# An antibody Fv against the glucose-like IIB component of an actinomycete PTS system

## The starting interface

The starting design was an antibody Fv modelled against the glucose-like IIB component of a phosphotransferase (PTS) system from Actinomycetes. No experiment stands behind the structures or binding outcomes described here; all are computed predictions. Residues are numbered sequentially along each chain, without an antibody numbering scheme.

Target sequence: MQMPDPHAIMQALGGRDNIVSIVGCITRVRVEVADPSAVSDSGLRCDGVVGVVRSGKVVQVVIGPSADELAEQLNDLEKDK

Starting design: VH: QVQLQQSGADLVRPGASVKLSCTASGFTITDYNMHWVKQRPEQGLEWIGRIDPKNGQTKYAPKFQDKATLTADTSSNTAYLQLSSLTSEDTAVYYCGRYGERASWGQGTTLTVSS VL: DIVMTQSQKLMSTSVGDRVSITCKASQIIGKMVAWYQQKPGQSPKPLIYLASTRHTGVPDRFTGSGSGTDFTLTINNVQSDDLADYFCLQSFTSPYTFGAGTKLELK

Backbone model:
């Protein structure tokens, strides 16, 4: 199973300006967003994504063992915006 | 309006250490990764590493892992590059900057390592 | 490490010409390419980010294109002020890497 494209995930999360925080959690990446209506569920369900769990402003992207690496790359995309 | 002011040119002896500074105005460094780049005429531009000043986390290019230490002081809005065990290979211009839509670079600091 | 290859080290041109400077990545990097201009004694100046988006204040005669591995900086209607070194940069993954540069000079 390959890691999802971090750039596609960032776009589906509503872009870099929509990110409050990104944390890797073993098999999932936990993202707090500013505007949940800007998040595209269909965009998040790309190659490498096992599932998506949403609650309020929190989006959890389930990807398996590459979660920490994906979180690191997403954080760098957000911090180099 | 946005400015990255780097410390002045420095002449140091081999074996010493030096700490270069990069002070931001017009933005808060904790909102960005702060990057450092080395430039020599024949080796071009080389990425040294970056620091996230909010939490102090760093990442280095492998060739600089044992040469460079990146730190930041959020109260003074300043990023630092420390270079250790200096040799003539460390003679270069060093830039700090941020990348992306808001890319901006300091003016560079010339470091000369000579006996 | 991703190698960014600028196969043209030196390009000679005339004012008013159209020039294209190429950069090839050693792996697919999407659009995570920036272009920088550098004149002697100065720091690199950002021109283009995300392969094709101009930074604020960059004239629209500078255009970037490409995706994947092949990227191009095109300068339309070259001006004497455009004579400089041009570098591509990938920011897809660490370590970030630069092309060796292309020097644009007047014929």
């Amino acid at each position: 199973m390959q890691m999802p494209d971090p750039h596609a995930i960032m776009q589906a999360l509503g872009g870099r300006d929509n990110i409050v925080s990104i944390v890797g959690c073993i098999t999932r990446v936990r993202v707090e967003v500013a505007d949940p209506s800007a998040v595209s569920d269909s965009g998040l369900r790309c190659d490498g994504v096992v599932g998506v769990v949403r609650s309020g402003k929190v989006v959890q992207v389930v990807i398996g063992p590459s979660a920490d690496e994906l979180a690191e790359q997403l954080n760098d995309l957000e911090k180099d915006k | 309006q946005v400015q990255l002011q780097q410390s002045g040119a420095d002449l140091v002896r081999p074996g010493a250490s030096v700490k270069l500074s990069c002070t931001a105005s017009g933005f808060t460094i904790t909102d960005y990764n702060m990057h450092w780049v080395k430039q020599r005429p024949e080796q071009g531009l080389e990425w040294i590493g970056r620091i996230d000043p909010k939490n102090g986390q760093t990442k280095y290019a492998p060739k600089f892992q044992d040469k460079a230490t990146l730190t930041a002081d959020t109260s003074s809005n300043t990023a630092y590059l420390q270079l250790s065990s200096l040799t003539s290979e460390d003679t270069a211009v060093y830039y700090c900057g941020r990348y992306g839509e808001r890319a901006s670079w300091g003016q560079g600091t010339t470091l000369t390592v000579s006996s | 490490d991703i190698v960014m290859t600028q196969s043209q080290k030196l390009m000679s041109t005339s004012v008013g010409d159209r020039v294209s400077i190429t950069c090839k990545a050693s792996q697919i990097i999407g659009k995570m390419v920036a272009w920088y201009q550098q004149k002697p004694g100065q720091s690199p100046k950002p021109l283009i980010y995300l392969a094709s988006t101009r930074h604020t204040g960059v004239p629209d005669r500078f255009t970037g294109s490409g995706s994947g591995t092949d990227f191009t900086l095109t300068i339309n209607n070259v001006q004497s002020d455009d004579l400089a070194d041009y570098f591509c940069l990938q920011s897809f993954t660490s370590p970030y890497t630069f092309g060796a540069g292309t020097k644009l000079e007047l014929k």

The Fv sat mainly against the target's acidic C-terminal helix. In CDR-H2, heavy-chain K59, R50 and D52 formed salt bridges with target E72, D76 and K79, respectively. In CDR-H1, heavy-chain N33 hydrogen-bonded to target D76 and rested against K79, which also bonded to the backbone of heavy-chain T30.

Heavy-chain H35 and light-chain Y96 both hydrogen-bonded to target D80, and heavy-chain E101 paired backbone to backbone with K81, the target's last residue. To one side, light-chain M32 and F92 lay against target H7, on a helix near the N-terminus.

## Around the end of the C-terminal helix

The first variant, heavy-chain N33->T/Y99->L, was far less likely to bind than the starting design, by the model. N33 had engaged target D76 and K79, while Y99, in CDR-H3, had only grazed target D80. With both replaced, the Fv could not be placed reliably. Threonine is polar but shorter than asparagine and may have fallen short of D76, though either change could have been responsible.

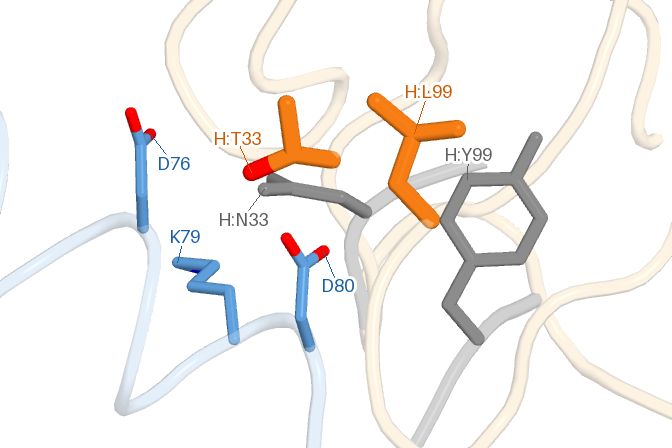
Heavy-chain N33->T/Y99->L near target D76, K79 and D80, with old side chains in gray, new ones in orange and target residues in blue. Throughout, dashed lines are the polar contacts of just the one model drawn; a bond that most other predictions lack is treated as absent in the text.

Heavy-chain Y32->K/light-chain Y96->W left predicted binding about the same. Heavy-chain Y32 had only brushed target K79, whereas the lysine hydrogen-bonded to the backbone of target K81. The light-chain tryptophan leaned against target D80 in place of the tyrosine's hydrogen bond. Elsewhere, heavy-chain K59 lost its salt bridge and heavy-chain E101 its backbone pairing. Gains and losses may have cancelled, and the starting design remained the current lead.

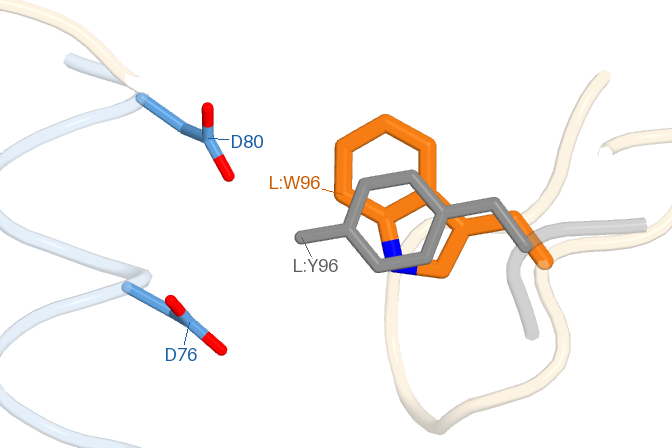
Light-chain Y96->W beside target D76 and D80.

Heavy-chain D31->N/E101->R was expected to hurt. D31 had been at the fringe of target K79, and E101 had held target K81 through its backbone; the variant had no dependable placement and was set aside. Adding positive charge can look attractive against an acidic helix, but these positions neighboured target lysines. A less favorable local charge is one possible explanation, with neither change tested alone.

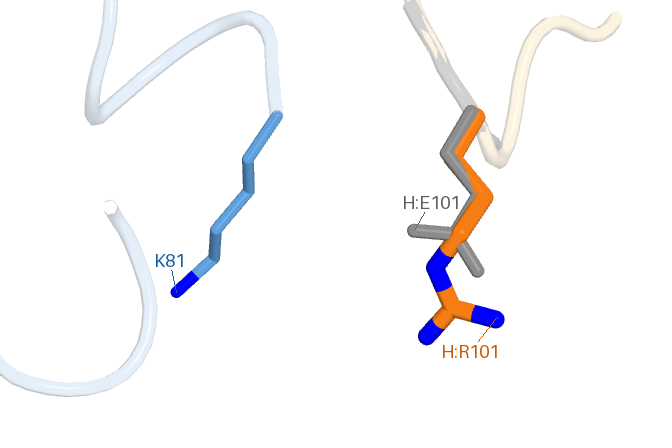
Heavy-chain E101->R near target K81, with the variant laid onto the earlier design's pose.

## CDR-L3 and CDR-H1, from target H7 to D80

With light-chain F92->Y, the Fv was more likely to bind, by the model, and this variant became the current lead. The phenylalanine in CDR-L3 had rested against target H7. Tyrosine kept that contact and added a hydrogen bond to H7 from its own backbone, while heavy-chain K59 settled against target E72. Because the new bond did not use the added hydroxyl, the benefit may have come from a small adjustment in how the loop sat.

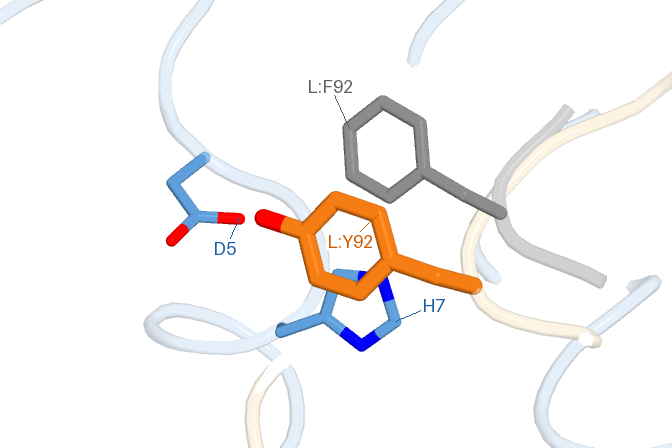
Light-chain F92->Y beside target D5 and H7.

Light-chain Y96->I was expected to hurt badly and was not kept. The tyrosine had hydrogen-bonded to target D80, but isoleucine made no consistent contact with the target. Tryptophan had been tolerated here in a paired change, even without that bond. The position therefore seemed to need a large ring able to reach D80, which a short, branched side chain could not supply.

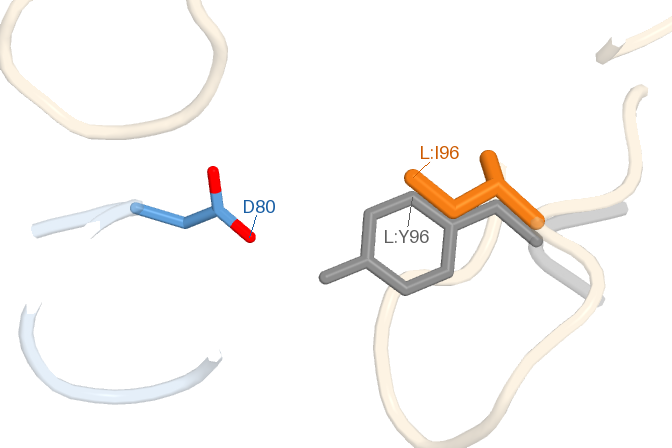
Light-chain Y96->I beside target D80.

By the model, heavy-chain N33->Y made binding far less likely. Asparagine had bonded to target D76 while fitting against K79, and with tyrosine no convincing complex emerged. Tyrosine can also donate a hydrogen bond, but its ring probably took up too much room so close to the helix. The current lead kept its asparagine.

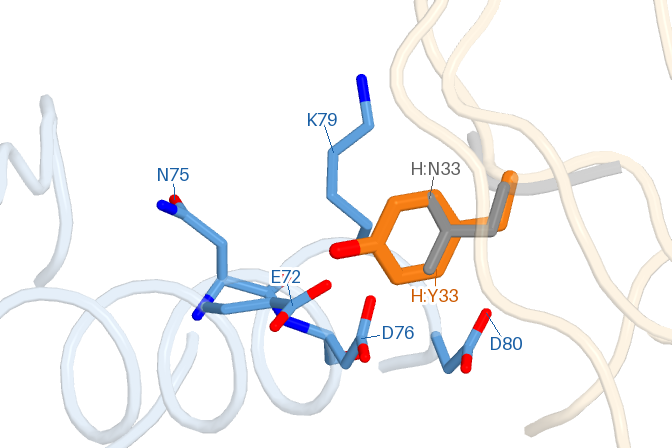
Heavy-chain N33->Y among target E72, N75, D76, K79 and D80, with the variant laid onto the earlier design's pose.

The next variant, heavy-chain Y99->L/light-chain Y92->F, was also far less likely to bind, by the model, and was dropped. The leucine only skimmed target D80, as the tyrosine had, but the Fv shifted. Light-chain F92 left target H7 to lie against P6 and bond through its backbone to Q73. Light-chain Y96 lost its hydrogen bond to target D80, and heavy-chain R102 came against target K81.

Undoing the earlier light-chain gain probably explained part of the loss. However, the starting design had reached target H7 with that same phenylalanine, which suggests that heavy-chain Y99 helped support the pose despite its slight contact.

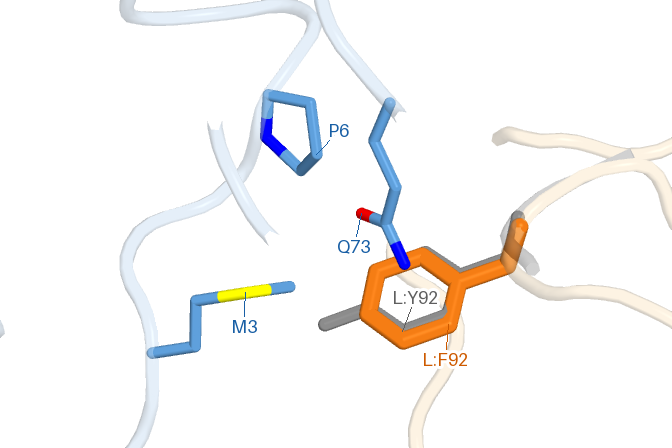
Light-chain Y92->F near target M3, P6 and Q73, with the old binder laid onto the new pose.

## The rim: target R16, E69 and K81

Heavy-chain E101->Y/light-chain L50->D was expected to help, and both changes entered the current lead. Heavy-chain Y101 preserved the backbone pairing with target K81 and added side-chain packing against it. In CDR-L2, light-chain L50 had scarcely reached target R16, whereas the aspartate formed a salt bridge with it. Light-chain M32 also gained contact with target L77, while heavy-chain K59 came away from target E72.

Both changes made chemical sense: a ring can cover the hydrocarbon stretch of a lysine, and a carboxylate complements an arginine. Their separate contributions remained unknown.

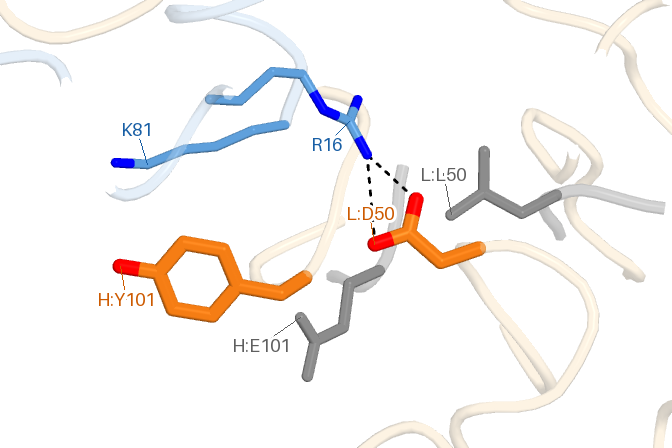
Heavy-chain E101->Y and light-chain L50->D with target K81 and R16.

Heavy-chain K59->R/Y101->W made the Fv more likely to bind, by the model, and became the current lead in turn. In the preceding lead, K59 had formed its salt bridge with target D76. Arginine instead bridged target E69 and E72, roughly a helical turn apart, as its broad guanidinium group is well suited to do. Heavy-chain W101 retained the backbone pairing and packing with target K81, now with a larger ring. Either change, or both, could have supplied the gain.

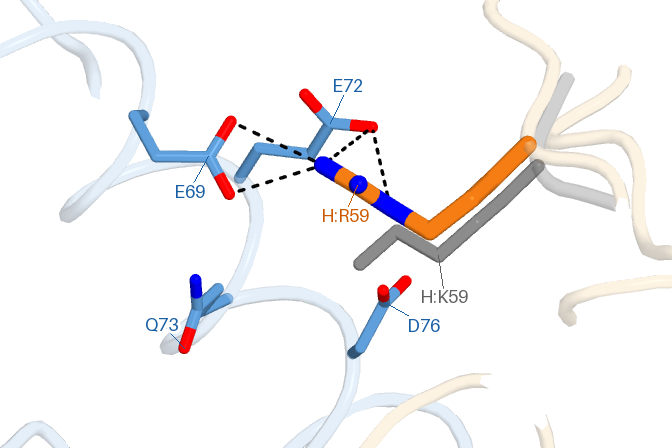
Heavy-chain K59->R beside target E69, E72, Q73 and D76.

## CDR-H2 and the neighbouring loops

A large loss in predicted binding followed heavy-chain R50->Y/G100->P. R50 had by now been forming salt bridges with target E72 and D76, and G100 had lain just within reach of target D80 and K81. The variant found no reliable position on the target and was discarded. Tyrosine removed a charge facing the acidic helix, while proline may have distorted CDR-H3 beside the backbone pairing with K81. The two effects could not be separated.

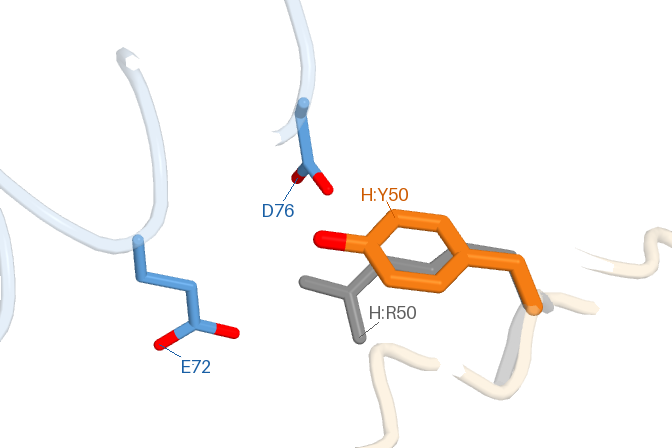
Heavy-chain R50->Y near target E72 and D76, with the variant laid onto the earlier design's pose.

Heavy-chain R59->H/light-chain Y92->N was expected to hurt severely, so the current lead stood. The arginine had bridged target E69 and E72, and the tyrosine had covered target H7; without them, the placement became uncertain. Histidine is shorter than arginine and mostly uncharged at neutral pH, and asparagine lacks an aromatic face. Weakening separate parts of the interface at once may have been too much.

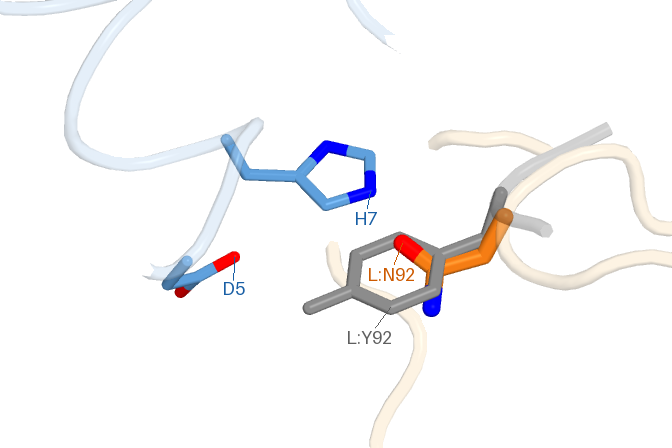
Light-chain Y92->N near target D5 and H7, with the variant laid onto the earlier design's pose.

On its own, light-chain Y92->S left the Fv less likely to bind, by the model, and was not adopted. Serine kept the backbone hydrogen bond to target H7 and bonded to it through the side chain too. The ring's packing was gone, however, and light-chain M32 lost touch with target L77. An extra hydrogen bond apparently did not repay the loss of close-fitting surface.

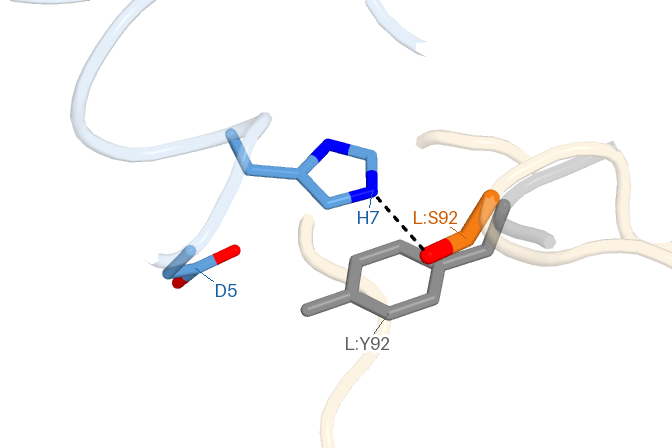
Light-chain Y92->S beside target D5 and H7.

Heavy-chain G100->S/light-chain Y92->F was expected to hurt and was likewise left behind. Where glycine had made little contact, serine pressed against target D80 and hydrogen-bonded to the backbone of target K81. Light-chain F92 kept both the packing and the backbone bond at target H7, while heavy-chain T30 lost its bond to target K79. The contacts did not clearly explain the decline, although its direction matched the earlier preference for tyrosine over phenylalanine.

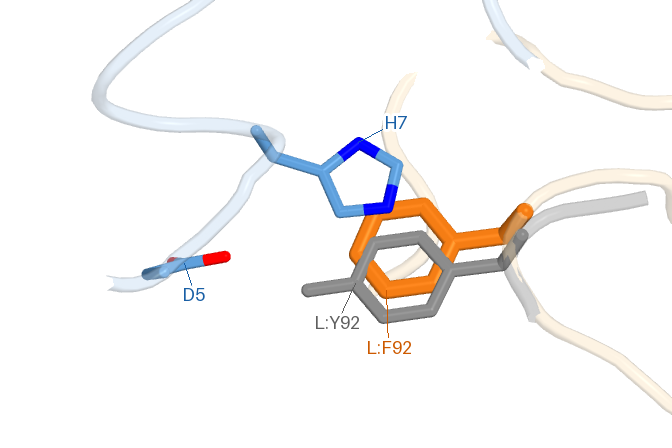
Light-chain Y92->F beside target D5 and H7.

## Facing target D76

Heavy-chain R59->K/light-chain S91->L was expected to make little difference, and the current lead was retained. Lysine gave up the arginine's salt bridges to target E69 and E72, instead lying against E72 and pairing with D76. Light-chain L91, like the serine, only grazed target L77, and light-chain Y96 lost its hydrogen bond to target D80. Unless the leucine masked a loss, either long, positive side chain could serve at heavy-chain position 59.

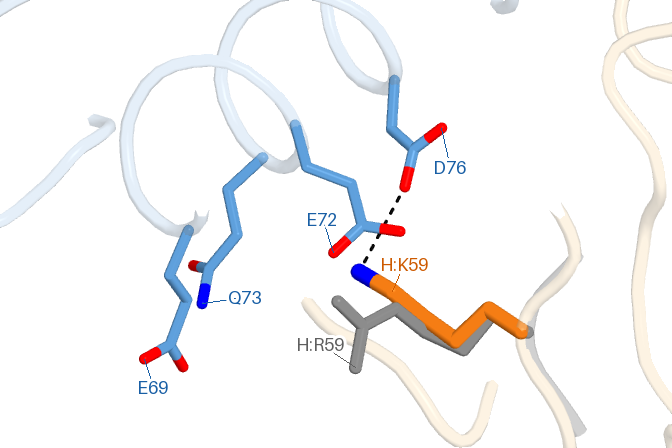
Heavy-chain R59->K beside target E69, E72, Q73 and D76.

With heavy-chain N33->I, binding was far less likely, by the model, and the change was rejected. In the current lead, N33 hydrogen-bonded to target D76 and nestled against K79 and D80. The isoleucine variant yielded no trustworthy complex. Isoleucine is near asparagine in size, but branched and unable to hydrogen-bond through its side chain. Together with the threonine and tyrosine variants, this suggested a site that needed both the shape and the polarity of the amide.

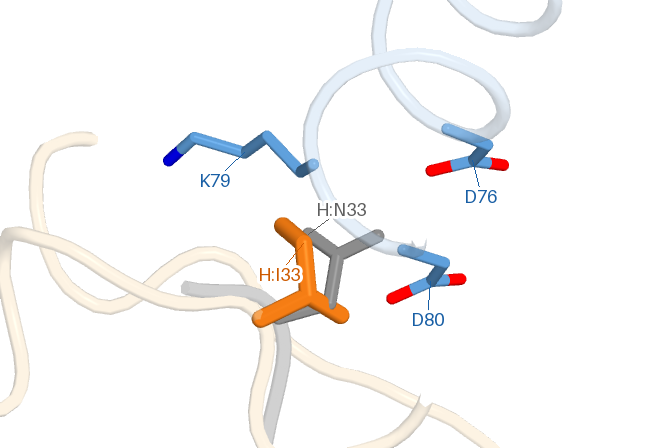
Heavy-chain N33->I near target D76, K79 and D80, with the variant laid onto the earlier design's pose.

Heavy-chain R50->H was expected to hurt and was not carried forward. Arginine's salt bridges to target E72 and D76 gave way to a hydrogen bond with D76 alone. Heavy-chain R59 picked up a salt bridge to D76, and heavy-chain N33 lost its packing against target K79. The neighbouring arginine evidently could not make up for the missing charge and reach.

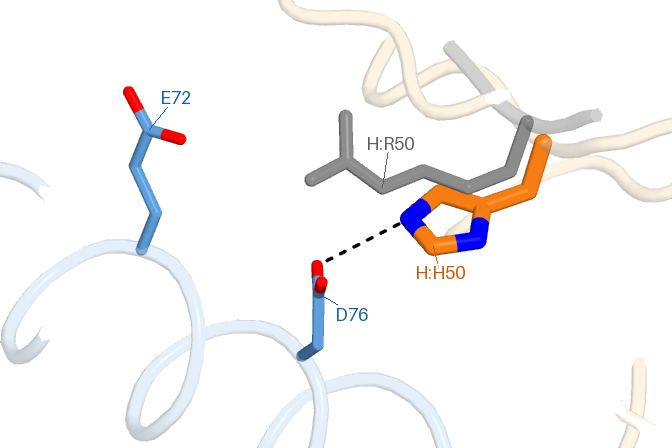
Heavy-chain R50->H beside target E72 and D76.

## The whole interface

The best design overall was the lead produced by heavy-chain K59->R/Y101->W. Relative to the start, it carried heavy-chain K59->R/E101->W and light-chain L50->D/F92->Y. It was far more likely to bind, by the model, and its interface was predicted with confidence.

Final design: VH: QVQLQQSGADLVRPGASVKLSCTASGFTITDYNMHWVKQRPEQGLEWIGRIDPKNGQTRYAPKFQDKATLTADTSSNTAYLQLSSLTSEDTAVYYCGRYGWRASWGQGTTLTVSS VL: DIVMTQSQKLMSTSVGDRVSITCKASQIIGKMVAWYQQKPGQSPKPLIYDASTRHTGVPDRFTGSGSGTDFTLTINNVQSDDLADYFCLQSYTSPYTFGAGTKLELK

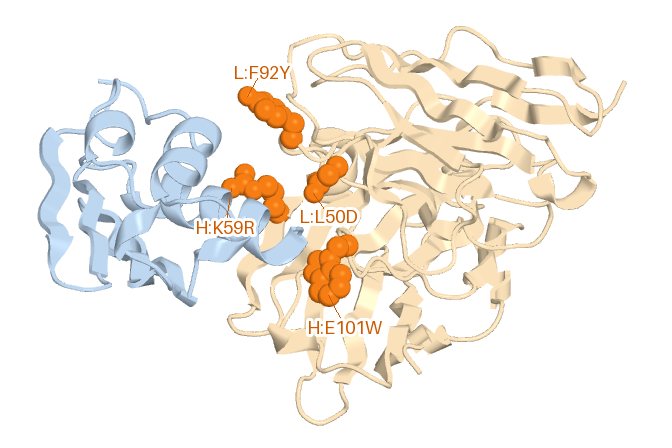
The whole final complex, with the target in pale blue, the binder in pale orange and side chains that differ from the start as orange spheres.

Along the target's acidic helix, the predictions favored long, positive side chains: arginine at heavy-chain 50 for target E72 and D76, and arginine or perhaps lysine at heavy-chain 59. They favored asparagine at heavy-chain 33, against target D76, K79 and D80, and a large aromatic at light-chain 96 to reach D80. Heavy-chain T30, H35 and D52 supplied further polar contacts but were never varied.

At the edges, the predictions favored tyrosine at light-chain 92 against target H7. They also favored an aromatic at heavy-chain 101 against target K81 and aspartate at light-chain 50 opposite target R16, though these were only tested in paired changes.

The clearest things to avoid were bulky or nonpolar replacements for heavy-chain N33, loss of the charge at heavy-chain 50, and loss of the rings at light-chain 92 and 96. Heavy-chain Y99 and G100 also seemed safer left alone, on weaker evidence from paired changes.